User: What surface does this minibinder cover on its target, a cupin type-2 domain-containing protein from Paenibacillaceae?

Target: MEKRSLDEIREFAEDRFRKSVLFEGDGFASFVLHFMPGQALPAHRHPGAELEALVWEGSGVFTVDGKETEAFAGDAVRCGGEELFSFRNTGDGPCRLYVVLVKRSAPNGDHPG

Starting binder: SEEEEREELKERLQRRLAALMDQIDYSLSEEEKVRRFRELLLKNLSIAREAIEEGMSFEEFKSAMEAVLQAHFNDPKPALRVVEEAWEEARR

The predicted pose of the binder on its target:
């Protein structure tokens, strides 16, 4: 069993967002992203994985395939691996996202025979 | 303005790096992703060369690339060593 407290990994930088890994396991990784006002995660995809992000503290705007969605503490978003994902802290205070990536295994063939 | 032109260059280079990263399957181990990244970046030195030609410092280039790589790797340090290798090759 492993336990990590978000209070112990609370790390922000003035000029760029900060990523802190919580756990990395078989088929998944979890981490916290830290954004001061105006900081952003550049747009990118996650081929072979699915992403779920929870706004733990603060607020901001998620952009998925060009569609913007405001999110506040307690809101969660889910993003498929082929979708173009980004986030920006548009608020006045610090923002933290709790993120889990679920990595897909190569499937067994449906009909291997 | 010069600040606007520099920001536009940074964003363009970040988009070009992100396009390379789209070729790497996220289900690979972190080690395998770094190896794939190295192959792709060293084969495509034009990103580093454009930054050099436009007068960007290595520290500014590295910072711009780190923002993208943090989105793709749990620990960006091995991938940042690859970025430095590409920069040195592009300078030759």
């Amino acid at each position: 069993m492993e336990k990590r407290s978000l209070d112990e990994i609370r790390e922000f930088a003035e000029d760029r967002f900060r990523k802190s890994v919580l756990f990395e396991g078989d088929g998944f990784a979890s981490f916290v992203l830290h954004f001061m006002p105006g900081q952003a995660l550049p747009a990118h995809r996650h081929p072979g994985a699915e992403l779920e992000a929870l706004v733990w503290e603060g607020s901001g705007v998620f952009t998925v395939d060009g569609k913007e969605t405001e999110a506040f503490a307690g809101d969660a978003v889910r993003c498929g691996g082929e979708e173009l994902f980004s986030f920006r802290n548009t608020g006045d205070g610090p923002c933290r996202l709790y993120v889990v990536l679920v990595k897909r295994s190569a499937p067994n063939g449906d009909h291997p025979g | 303005s010069e600040e606007e032109e520099r920001e536009e260059l940074k964003e363009r280079l970040q988009r070009r790096l992100a396009a390379l990263m789209d070729q790497i399957d996220y289900s690979l181990s972190e080690e395998e992703k770094v190896r794939r990244f190295r192959e792709l970046l060293l084969k495509n030195l034009s990103i580093a060369r454009e930054a050099i030609e436009e007068g960007m410092s290595f520290e500014e280039f590295k910072s711009a690339m780190e923002a993208v790589l943090q989105a793709h790797f749990n620990d960006p340090k091995p991938a940042l060593r690859v970025v430095e290798e590409a920069w040195e090759e592009a300078r030759r």

Advisor: It covers several strands and adjoining loops, including target Arg16 to Glu24, Pro42 to Pro47, and Leu101. The binder meets them mainly with helix 1, helix 4 and the loop after each. All structures and binding outcomes here are computed, not measured. Each step alters the template, meaning the best binder so far.

User: What does Leu17 to Ile do?

Advisor: Leu17, in helix 1, has no lasting contact with the target. Predicted affinity is about the same, so the template stays. Ile makes no steady contact either, which probably explains the tolerance.

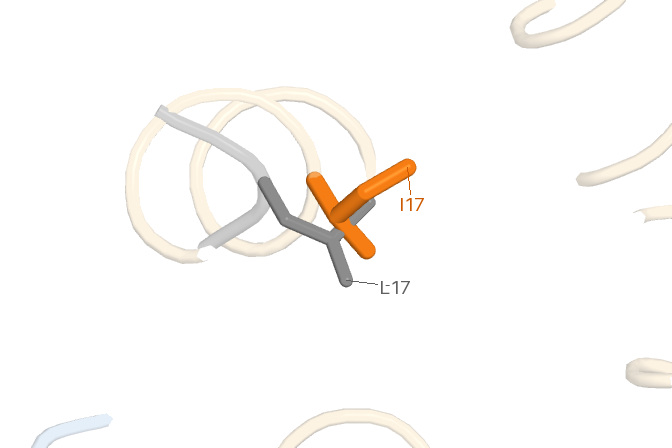
Leu17 to Ile, with the old side chain gray and the new one orange; target residues, otherwise blue, are too distant to appear. Here and below, any dashes link polar atoms that lie close in one sampled model; some don't hold up in repeat predictions, and the text doesn't count them.

User: And Phe73 to Gly?

Advisor: Phe73, in the loop after helix 4, hydrogen-bonds through its backbone to target Lys19. The variant is predicted to bind far worse and is dropped. It cannot be placed reliably on the target. Glycine retains the backbone groups, so the ring may help hold this loop in shape.

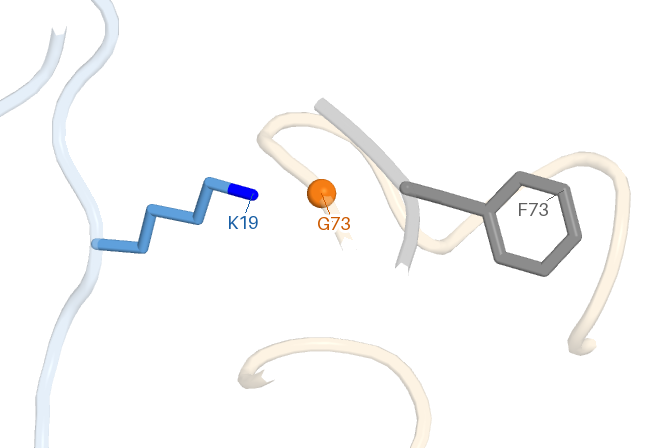
Phe73 to Gly, overlaid on the earlier pose, with target Lys19.

User: What about Asp22 to Ala with Ile24 to Glu?

Advisor: Asp22, in helix 1, lies against target Arg45 and forms a salt bridge with it, while loop residue Ile24 grazes target Pro47. The pair is expected to hurt and is discarded. Its pose is uncertain, and neither substitution can be blamed alone.

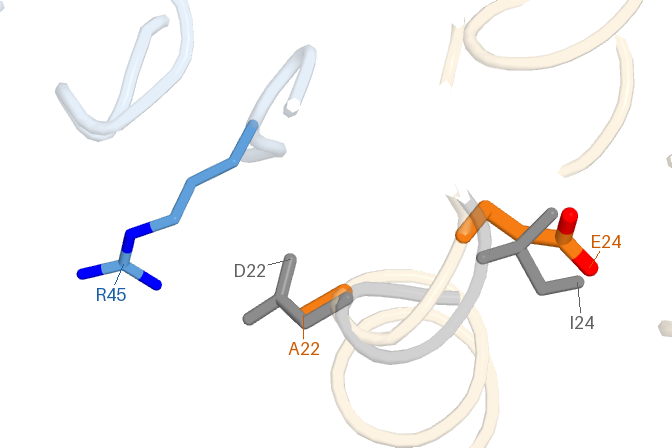
Asp22 to Ala and Ile24 to Glu, with target Arg45.

User: How does Asp25 to Ile fare?

Advisor: This loop aspartate brushes target Pro47 and Gly48. Predicted binding hardly changes, and the template stands. Ile rests against the proline ring, a nonpolar match that apparently adds little.

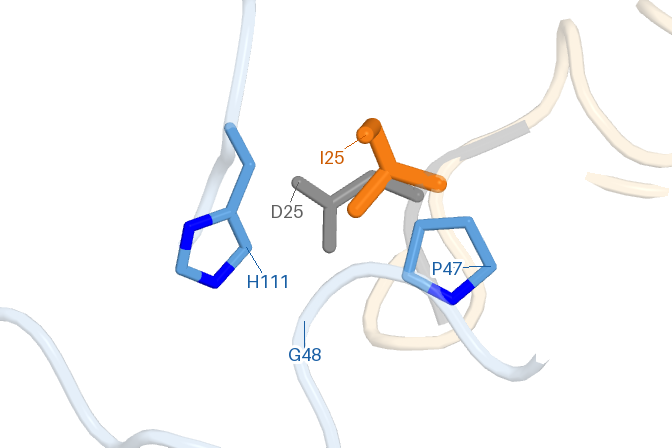
Asp25 to Ile, with target Pro47, Gly48 and His111.

User: Suppose Ser27 to Gln comes with Asn74 to Met?

Advisor: Loop residue Ser27 skims target Pro47, Gly48, Lys103 and Arg104. Asn74, after helix 4, sits against target Val21 and hydrogen-bonds to target Glu24. Expected affinity is similar, so neither is kept. Gln lightly touches target Arg104 to Ala106. Met covers target Val21, Glu24 and Ala29, and its backbone bonds to target Lys19. Added packing may offset the lost bond to the glutamate.

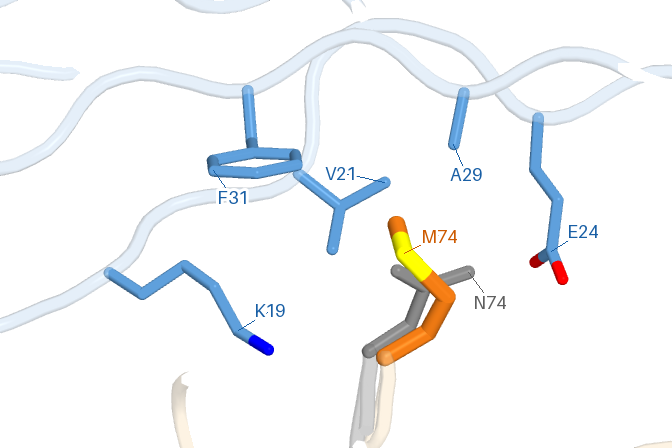
Asn74 to Met, with target Lys19, Val21, Glu24 and Ala29.

User: What happens with Ala67 to Gly?

Advisor: Ala67, in helix 4, just reaches target Phe17 and Pro42. The variant is a comparable predicted binder, leaving the template unchanged. Gly grazes both and target Arg16, suggesting the methyl group contributes little here.

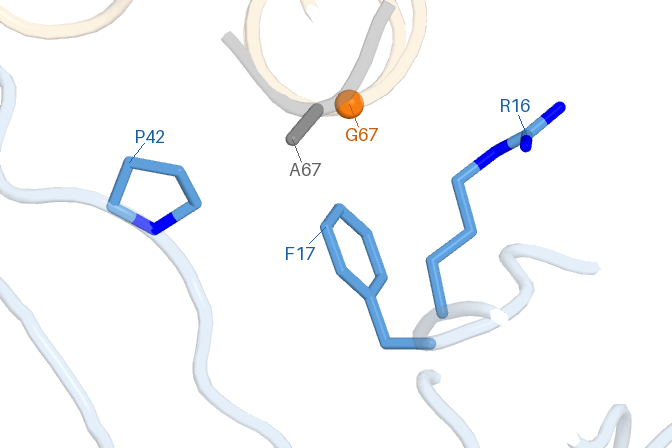
Ala67 to Gly, with target Arg16, Phe17 and Pro42.

User: And Ser27 to Asp with Asn74 to Trp?

Advisor: Ser27 still skims the target, and Asn74 meets target Val21 and Glu24. Predicted affinity is lower, so both are rejected. No dependable pose emerges. Either the new charge or the bulky ring could be responsible.

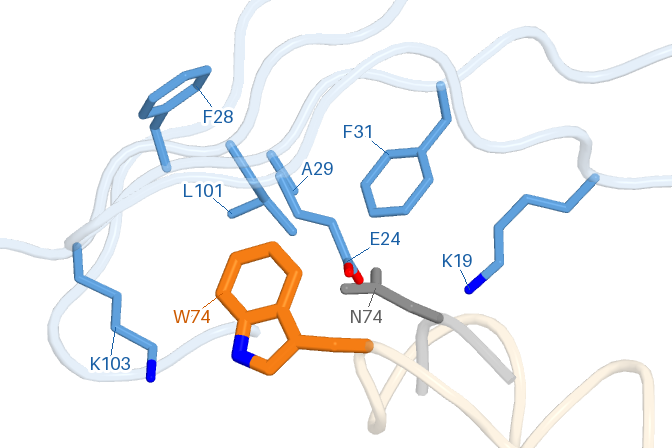
Asn74 to Trp, with target Lys19, Glu24, Phe31 and Leu101.

User: What does Glu30 to His do?

Advisor: Glu30, in helix 2, sits near target Glu24, another negative charge. The substitution is expected to help and joins the template. His has no steady target contact, while binder Asn74 gains a hydrogen bond to target Lys19. Relief of charge repulsion is the likely benefit.

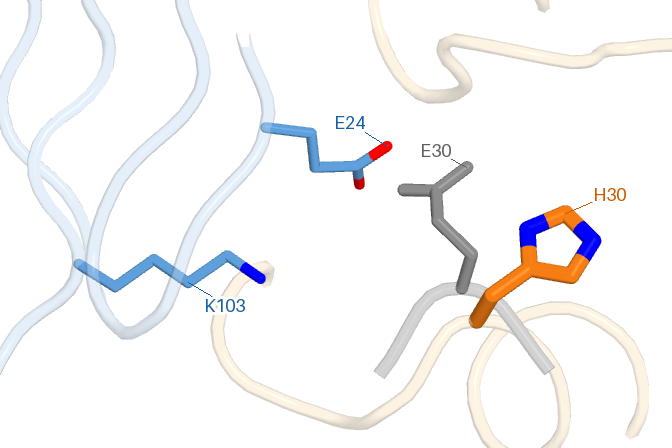
Glu30 to His, with target Glu24 and Lys103.

User: How about Gln70 to Tyr?

Advisor: Gln70, in helix 4, leans on target Phe17, and its backbone bonds to target Lys19. Predicted affinity holds level, so Gln stays. Tyr keeps both contacts and adds packing against the lysine. The backbone bond, available to either residue, may matter more.

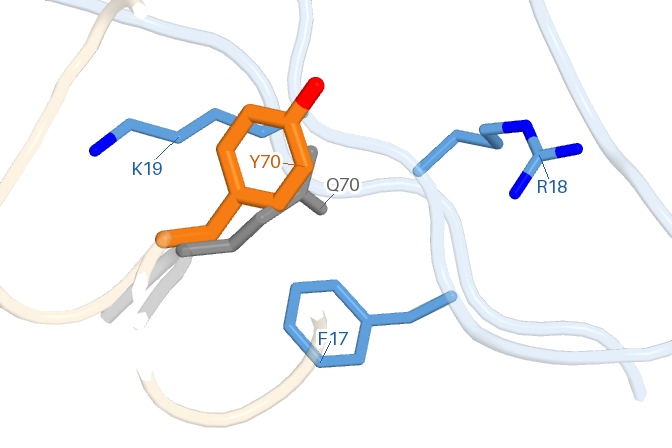
Gln70 to Tyr, with target Phe17, Arg18 and Lys19.

User: And Ser27 to Tyr?

Advisor: In this template, Ser27 rests against target Lys103. The variant is a poorer predicted binder and is set aside. Tyr reaches target Gly27, Ala49, Val102 and Lys103 and hydrogen-bonds to the target backbone, but binder Tyr26 loses its packing against target Ala49 and Lys103. The new ring may displace a more useful neighbor.

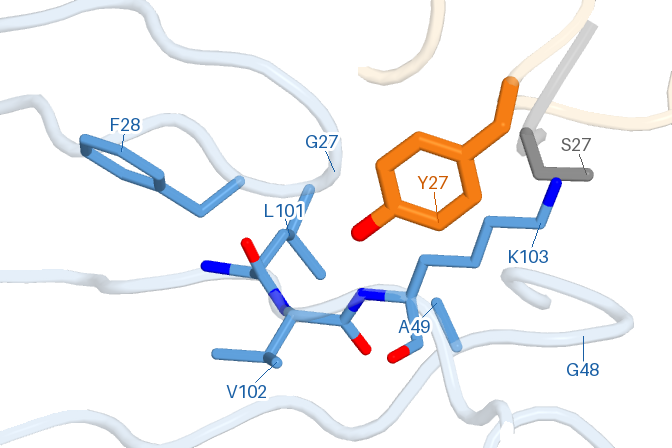
Ser27 to Tyr, with target Gly27, Ala49, Leu101, Val102 and Lys103.

User: What comes of Gln14 to Leu?

Advisor: Gln14, in helix 1, has only a glancing contact with target Pro42. Little change in affinity is expected, and the template stays. Leu settles against the proline, but that packing seems to offer no net advantage.

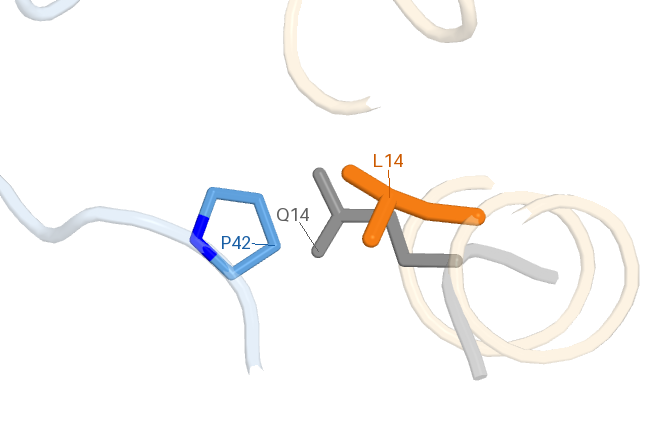
Gln14 to Leu, with target Pro42.

User: What about Ala19 to Glu with Asp22 to Ser?

Advisor: Both lie in helix 1. Ala19 has no stable target contact, whereas Asp22 engages target Arg45 through packing, a salt bridge and a hydrogen bond to its backbone. The pair is predicted to bind better, and both enter the template. Glu19 makes no steady contact, Ser22 keeps only the packing, and binder Ala18 now meets target His44. The helix may sit more favorably, though neither substitution can be credited separately.

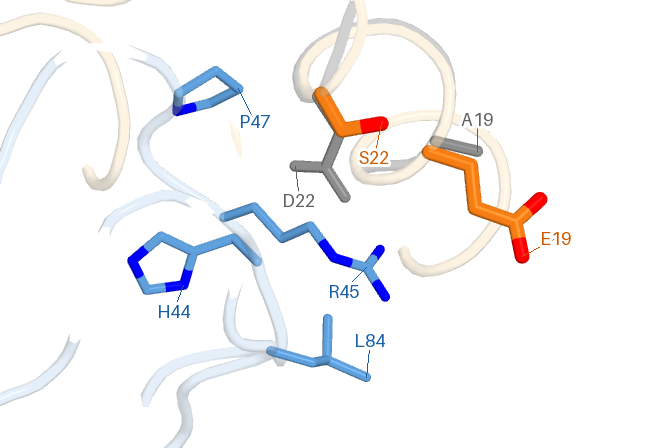
Asp22 to Ser and Ala19 to Glu, with target His44, Arg45 and Pro47.

User: How does Ser27 to Asp do alone?

Advisor: Ser27 again lies against target Lys103. The substitution is expected to reduce affinity, so Ser remains. Asp keeps that contact and hydrogen-bonds to target Ser105. These contacts do not explain the loss.

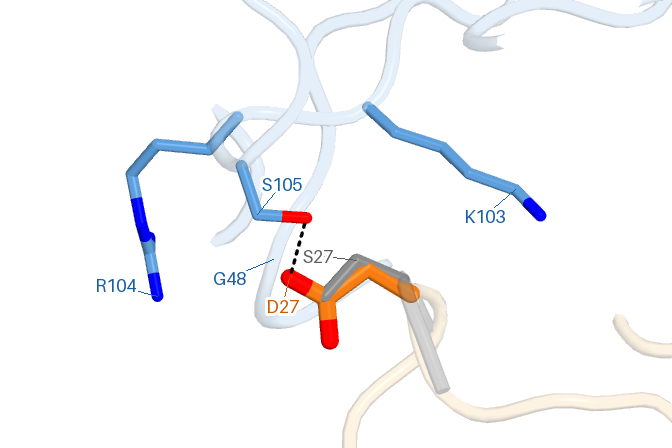
Ser27 to Asp, with target Lys103, Arg104 and Ser105.

User: And Ala18 to Glu?

Advisor: Ala18, in helix 1, nestles against target His44. Predicted affinity is lower with Glu, which is not retained. It keeps that contact and bonds to the backbone of target Arg45, but binder His72 loses its packing against target His44. The longer, charged side chain may crowd this spot.

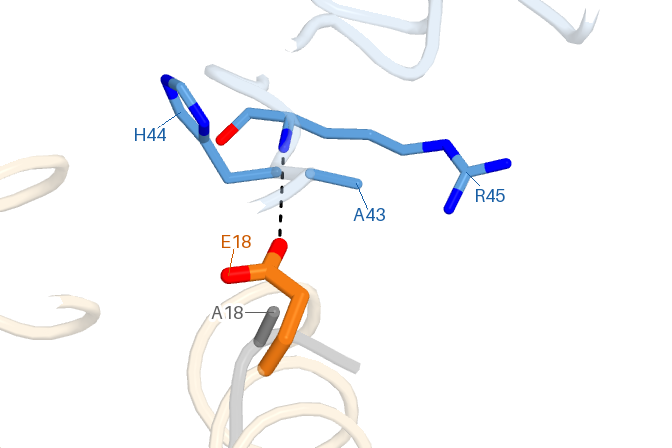
Ala18 to Glu, with target Ala43, His44 and Arg45.

User: What does Ser63 to Gln do?

Advisor: Ser63, in helix 4, now only brushes target Arg16. Gln is expected to enhance affinity and is carried into the template. It lies against that arginine and hydrogen-bonds to the backbone of target Asp15, probably thanks to its longer reach. Binder Ala67 and Gln70 gain packing against target Phe17 and Lys19 respectively, although binder Glu66 loses its packing against the arginine.

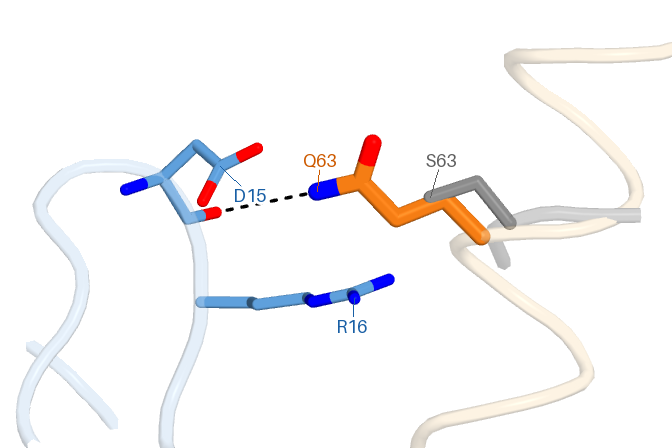
Ser63 to Gln, with target Asp15 and Arg16.

User: Suppose Ser22 to Val comes with His72 to Glu?

Advisor: Ser22 now grazes target Arg45 and Pro47, and His72, in helix 4, rests on target His44. This is a much poorer predicted binder, so the template holds. Val packs against the arginine, but Glu only skims target His44 to His46, and binder Ser27, Gln63 and Gln70 lose contacts. Losing the histidine ring may loosen the interface, though Val could share the blame.

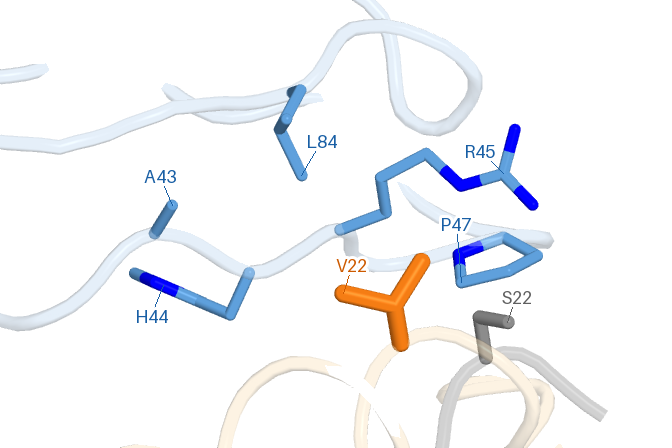
Ser22 to Val, with target His44, Arg45 and Pro47.

User: How about Tyr26 to Ser with Asn74 to Glu?

Advisor: Loop residue Tyr26 fits against target His46, Ala49, Leu101 and Lys103 and shares a backbone hydrogen bond with target Pro47. Asn74 bonds to target Lys19 and Glu24 and touches target Val21. Predicted affinity is far lower, and both are dropped. Ser bonds to the proline's backbone but loses the ring's packing. Glu packs beside the like-charged target Glu24, and binder Lys33 approaches target Lys103. Lost packing and repulsion could both contribute.

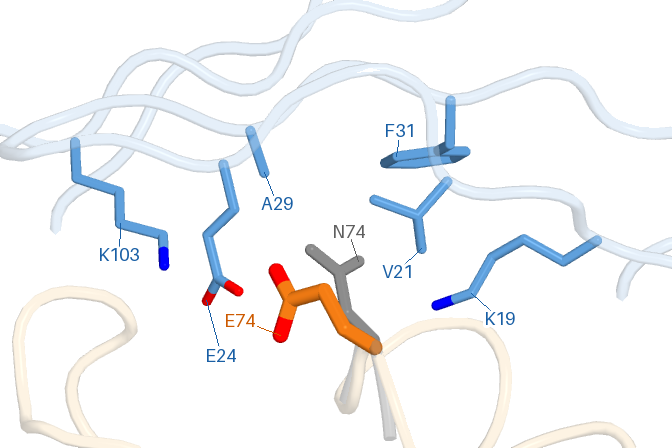
Asn74 to Glu, with target Lys19, Val21, Glu24 and Ala29.

User: And Glu66 to Gln with Asn74 to Lys?

Advisor: Glu66, in helix 4, forms a salt bridge with target Arg16, while Asn74 links target Lys19 and Glu24. The pair is expected to hurt greatly and is discarded. With no trustworthy pose, the cause is uncertain: Gln cannot form the salt bridge, and the new lysine might repel target Lys19.

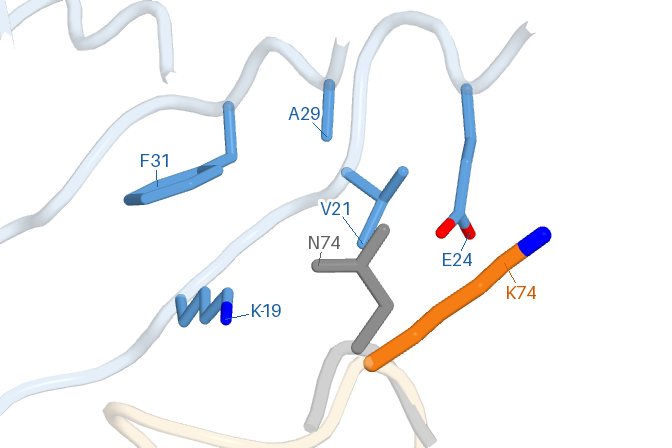
Asn74 to Lys, with target Lys19, Val21 and Glu24.

User: Which design is best overall, and what does this target want?

Advisor: The best carries Ala19 to Glu, Asp22 to Ser, Glu30 to His and Ser63 to Gln. It is predicted to bind far better than the start, with a confidently modelled interface.

Final binder: SEEEEREELKERLQRRLAELMSQIDYSLSHEEKVRRFRELLLKNLSIAREAIEEGMSFEEFKQAMEAVLQAHFNDPKPALRVVEEAWEEARR

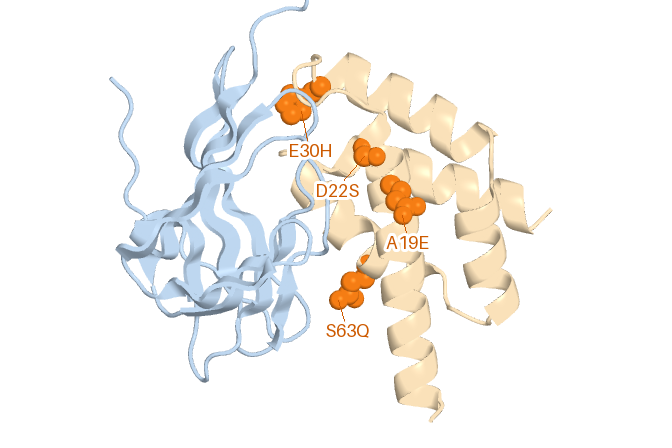
The whole final complex, with the target pale blue, the binder pale orange and side chains that differ from the start as orange spheres.

Along binder helix 4, the predictions favor a long, neutral polar side chain at position 63, reaching target Asp15 and Arg16. Nearby, Glu66 supplies a salt bridge, Ala67, Val68 and Gln70 cover target Phe17 and Pro42, and Ala71 and His72 meet target His44. In the binder's loops, they favor aromatic Tyr26 and Phe73, and an uncharged residue such as Asn74 between target Lys19 and Glu24. Support for Tyr26, Glu66, His72 and Asn74 rests on contacts and paired substitutions, so it is less certain.

The predictions also favor small residues at binder positions 18 and 27, and Ser22 together with Glu19. They disfavor negative charge near target Glu24, Gly at binder position 73, and Asp or Tyr at binder position 27. Extra contacts alone often bring no predicted gain, especially when a neighbor loses its own.